Student: The target is a Stage 0 sporulation protein A homolog from Pelotomaculum propionicicum, possibly a single domain of it.

Target sequence: MKKRIMIVDDSVFARKMLHKILTSHNYEVVGEFESGCAAVSEYKNLNPDLVTMDIIMDGMNGLEALNQILSIDPFAKIIVVSSHNNKDFIELALQAGALYFIVKPYAKDHLLQVVEDVLSVHVR

The starting design is a 91-residue minibinder: MSEFEKLSKEEKVEKSRKALEKIKKEAKSVEDAARMFLEMMGEVPEDPKYAEFYKQVREYVIKAAKTFKDKEDFLDAIEDAVDVKIDVLEN

Where does it sit?

Tutor: Its third and fourth helices cover a nonpolar patch formed by the target's F13, M17 and P105, bordered by S11, K16, K20, K108 and D109. Every structure and shift in binding here is a prediction, not a measurement. We compare each candidate with the template, the best design so far. Changes are always in the binder.

Student: What about F53L/D83W/V84M? F53 touches the target's V12 and F13, D83 forms a salt bridge with K20, and V84 rests against F13, K16, M17 and K20.

Tutor: It ranks far lower, with no reliable pose. Losing the salt bridge or crowding position 84 could be responsible.

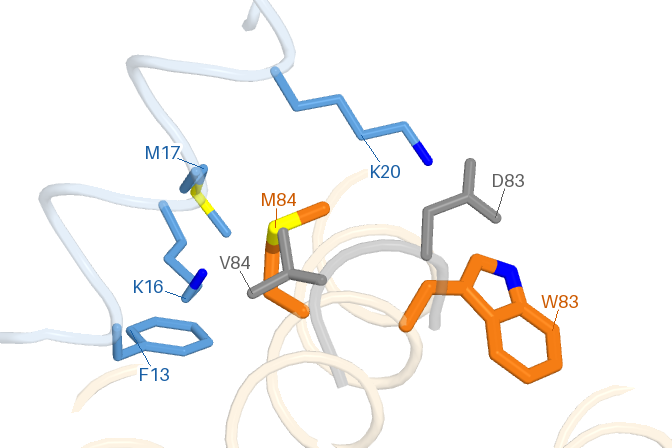
V84M and D83W beside target F13, K16, M17 and K20, with old side chains gray, new ones orange and target residues blue. Each close-up shows one of several predicted models, with close polar atoms joined by dashes; the description keeps to bonds found in a majority of the models.

Student: And Q56R/F68Y/D87E? Q56 hydrogen-bonds to the target's S11 and F13 backbone, F68 lies against Y106 and A107, and D87 pairs with K16.

Tutor: Predicted binding is reduced. R56 touches F13 without those hydrogen bonds, E87 scarcely reaches K16, and Y68 shifts to bond with the D109 backbone. That new bond may not repay the polar contacts lost.

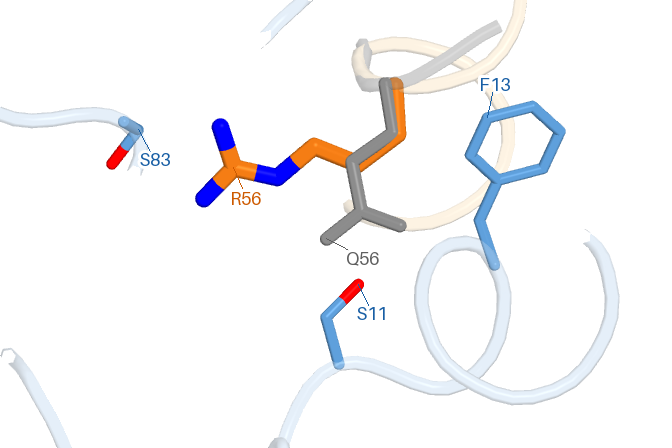
Q56R near target S11, F13 and S83, with the old binder laid onto the new pose.

Student: How does V61I/E72K fare? Neither original residue has steady target contact.

Tutor: It ranks higher and becomes the template. The new residues make no steady contact either, but the binder's A64 now meets the target's P105. Subtly better seating is possible, though the contacts explain little.

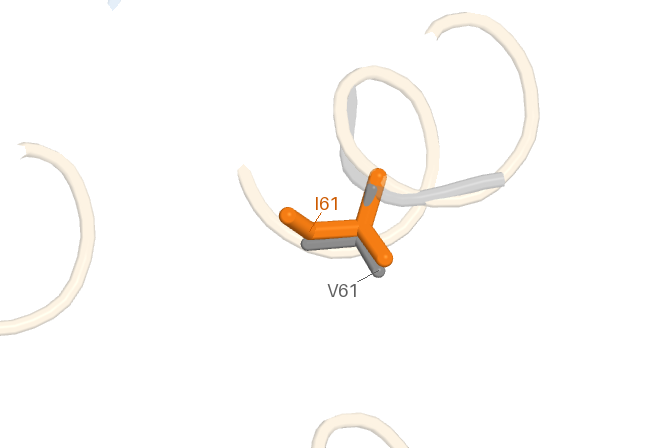
V61I, with no target residue close enough to draw.

Student: In A77F/V88D, A77 grazes the target's M17 and V88 leans on K16.

Tutor: The calculation disfavors it. F77 settles against M17, but the binder's Y60 leaves M17 for K104, and D88 hardly meets K16. The ring may be too bulky, or aspartate may poorly replace valine against lysine's nonpolar stem.

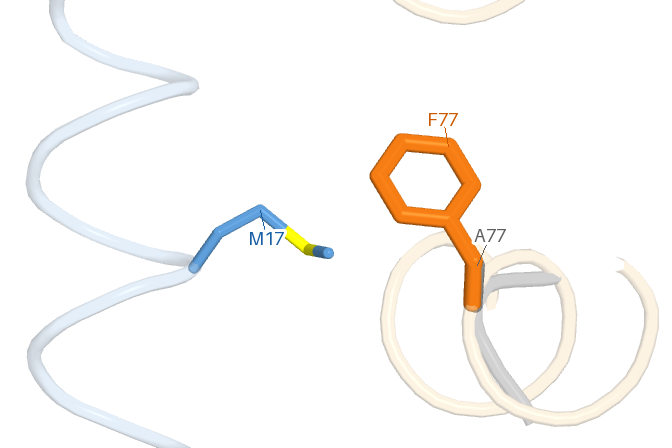
A77F beside target M17.

Student: What of Q56F/K63R? Q56 bonds to the target's S11 and the backbone of V12 and F13, while K63 touches P105.

Tutor: It is predicted to be severely damaging, and the pose becomes uncertain. Phenylalanine cannot make glutamine's hydrogen bonds, a plausible cause, though K63R may contribute.

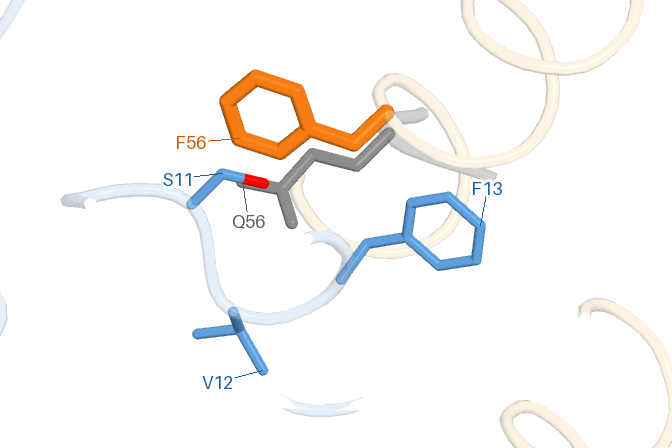
Q56F beside target S11, V12 and F13.

Student: F74M/E90K alters fourth-helix residues lacking steady target contact.

Tutor: Predicted binding is improved, so both changes enter the template. Neither gains a steady contact, yet the binder's K72 now forms a salt bridge with the target's D109, D73 meets A107, and D76 meets K108, while Y60 loses M17. The helix may be settling better against this edge.

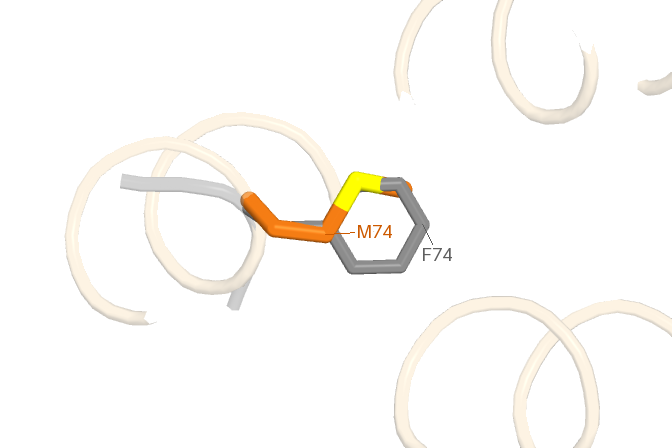
F74M, with no target residue near enough to show.

Student: Consider A64V/A81V. A64 sits against the target's P105, and A81 against F13.

Tutor: This is expected to hurt badly. Both valines keep those contacts and V81 adds M17, but the binder's Q56 loses its bond to the V12 backbone and F68 leaves P105. Extra bulk, perhaps at 64, may displace the binder.

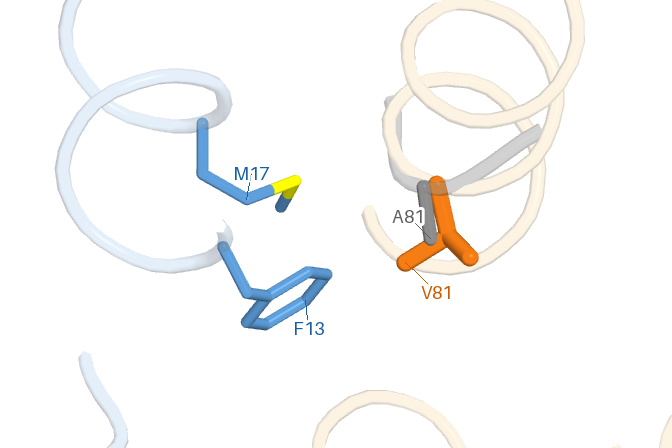
A81V beside target F13 and M17.

Student: And V57L/V84P? Both valines touch the target's F13, and V84 also reaches K16 and M17.

Tutor: The candidate ranks much lower and has no dependable pose. Proline probably distorts the helix over the patch, and leucine might crowd F13.

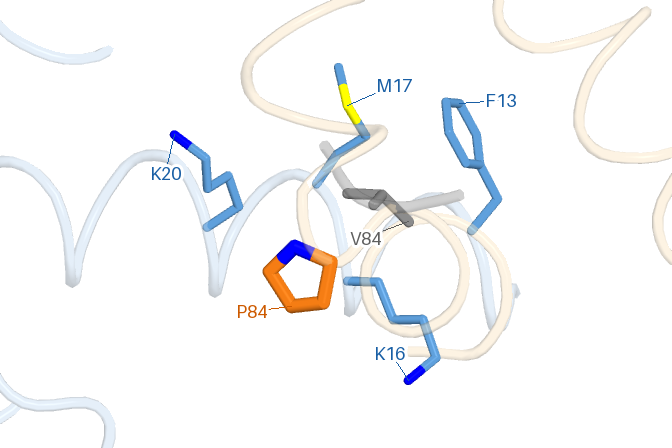
V84P near target F13, K16, M17 and K20, with the variant laid onto the earlier pose.

Student: What happens with Y60L/V84I? Y60 spans the target's F13 and P105, and V84 covers F13, K16 and M17.

Tutor: Predicted binding is sharply reduced. L60 keeps F13 but loses P105, I84 adds K20, and the binder's D76 slips off K108. Spanning the patch may take tyrosine's reach, or even isoleucine may be too large at 84.

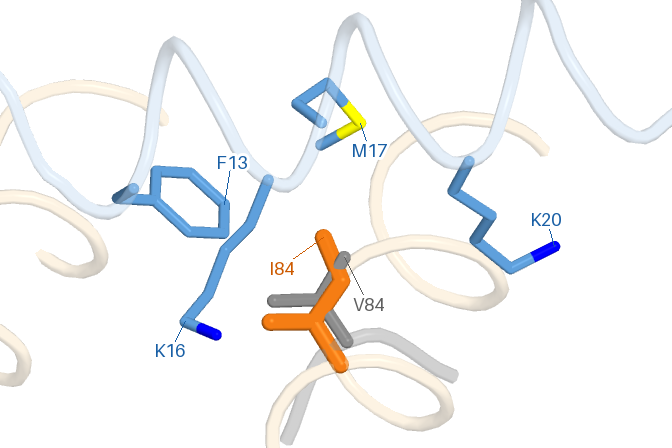
V84I beside target F13, K16, M17 and K20.

Student: In F53L/I61M, F53 touches the target's F13, and I61 has no steady contact.

Tutor: This is predicted to be tolerated, without gain, so the template stays. L53 still meets F13, and M61 brushes it. Leucine seems to suffice at 53, shifting suspicion for the earlier F53L/D83W/V84M result toward 83 and 84.

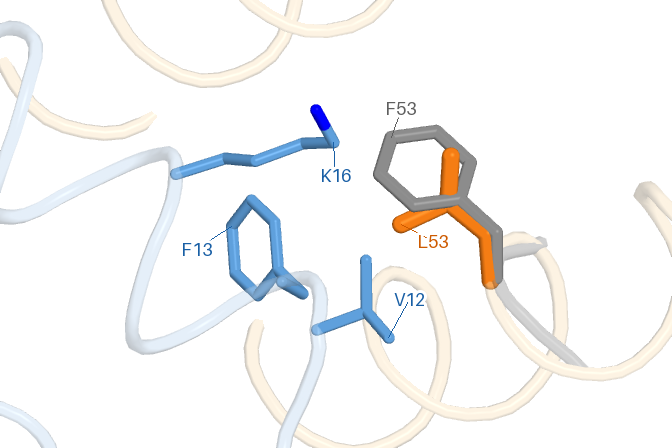
F53L beside target V12, F13 and K16.

Student: Then Y60R/D76L/V84L? Y60 and V84 cover the nonpolar patch, while D76 touches the target's K108 and lies near the like-charged D109.

Tutor: It is strongly disfavored by the calculation, with no trustworthy pose. Any relief of repulsion is presumably outweighed by putting charge on the patch or enlarging 84.

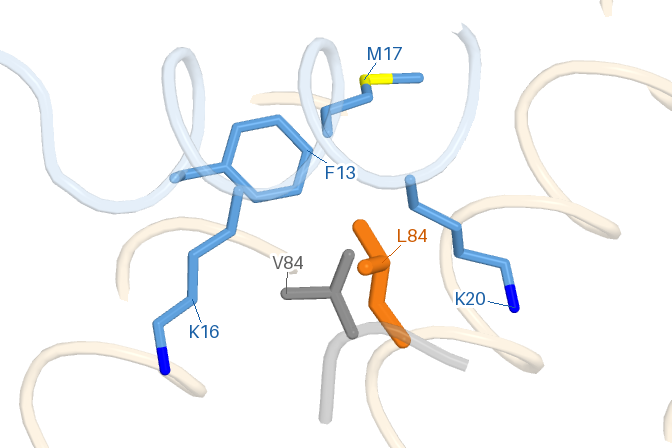
V84L beside target F13, K16, M17 and K20.

Student: How about F68M/A81I? F68 lies along the target's P105, Y106 and A107, and A81 touches F13.

Tutor: Predicted binding is essentially unchanged, and we keep the template. M68 only skims that loop, while I81 touches both F13 and M17, so loss and gain may cancel. Since isoleucine fits at 81, A64V looks the likelier problem in A64V/A81V.

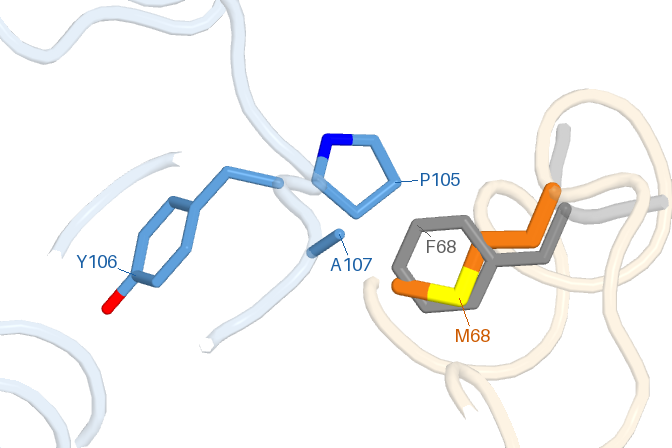
F68M beside target P105, Y106 and A107.

Student: And K12Q/M40A/A77L? The binder's K12 and M40 have no steady target contact, and A77 grazes the target's M17.

Tutor: It is predicted to be advantageous, and all three changes join the template. L77 nestles against M17, and the binder's Y60 gains K104, while T67 loses P105. Leucine plausibly fills a nonpolar gap. Phenylalanine also reached M17 in a lower-ranking candidate, however, so shape or the accompanying changes must matter too.

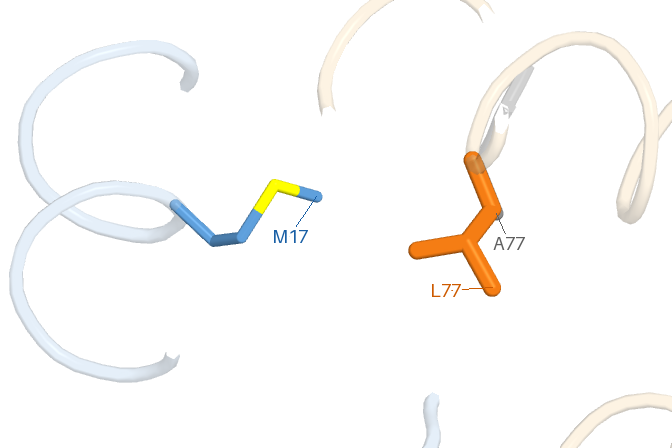
A77L beside target M17.

Student: S16L/Y54H replaces binder residues without steady target contact.

Tutor: It ranks about level, and the template stands. Neither new residue engages the target, which may explain why, although the binder's F53 picks up V12.

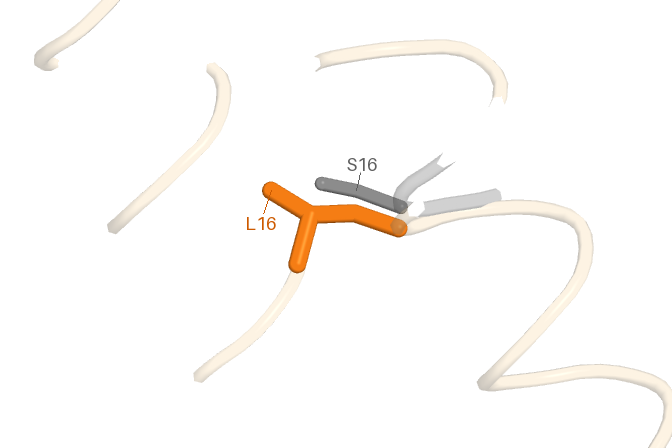
S16L, with no target residue within drawing range.

Student: What about S2T/K9P/Y50K? None of those binder residues steadily touches the target.

Tutor: The calculation has no real preference, so the changes are not kept. F53 again reaches the target's V12, but the altered positions stay off the interface, where they probably matter little.

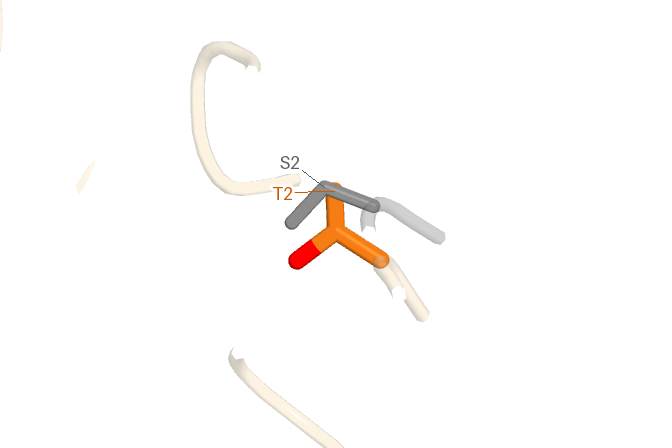
S2T, with no target residue close enough to appear.

Student: And F53A/F68L? F53 touches the target's F13, and F68 lines P105, Y106 and A107.

Tutor: Predicted binding is greatly reduced. A53 loses steady contact, L68 only brushes the loop, and the binder's Q56 no longer nestles against S11. Because similarly loose contact was tolerated with M68, uncovering F13 seems the likelier cause, though it is not isolated.

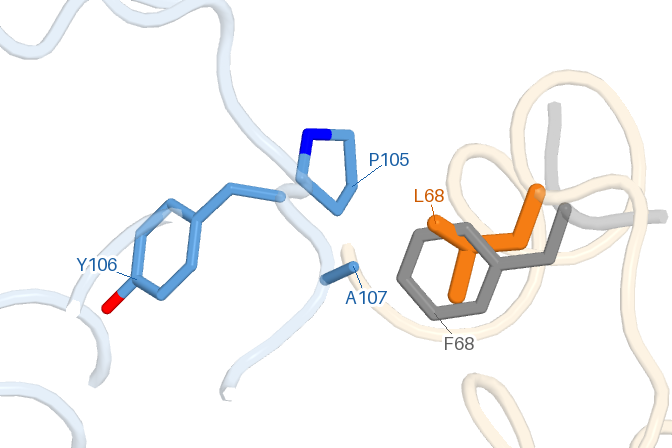
F68L beside target P105, Y106 and A107.

Student: Which design is best overall?

Tutor: The template carrying K12Q/M40A/V61I/E72K/F74M/A77L/E90K. It ranks far higher than the start, with a confidently predicted interface.

Its sequence is: MSEFEKLSKEEQVEKSRKALEKIKKEAKSVEDAARMFLEAMGEVPEDPKYAEFYKQVREYIIKAAKTFKDKKDMLDLIEDAVDVKIDVLKN

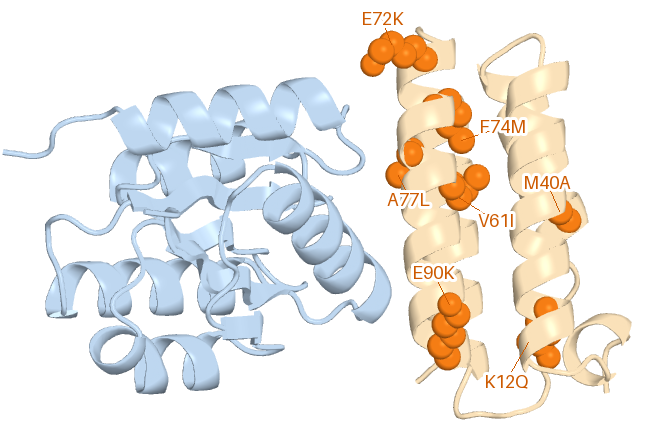
The final complex, target pale blue and binder pale orange, with side chains that differ from the start as orange spheres.

Student: So what does this target want from a binder?

Tutor: The predictions favor closely fitted nonpolar cover for the target's F13, M17 and P105. On the binder, that means phenylalanine or leucine at 53, valine at 57 and 84, tyrosine at 60, alanine at 64 and leucine at 77. Phenylalanine at 68 lines the target's loop, though methionine is tolerated there alongside isoleucine at 81.

Around that core, they favor the binder's Q56 hydrogen-bonding to the target's S11 and nearby backbone, D80 and D83 pairing with the target's K108 and K20, and K72 facing the target's D109.

They argue against replacing Q56, Y60 or V84, shrinking 53 to alanine, or enlarging 64. Every change came with others, so these single-position preferences remain inferences.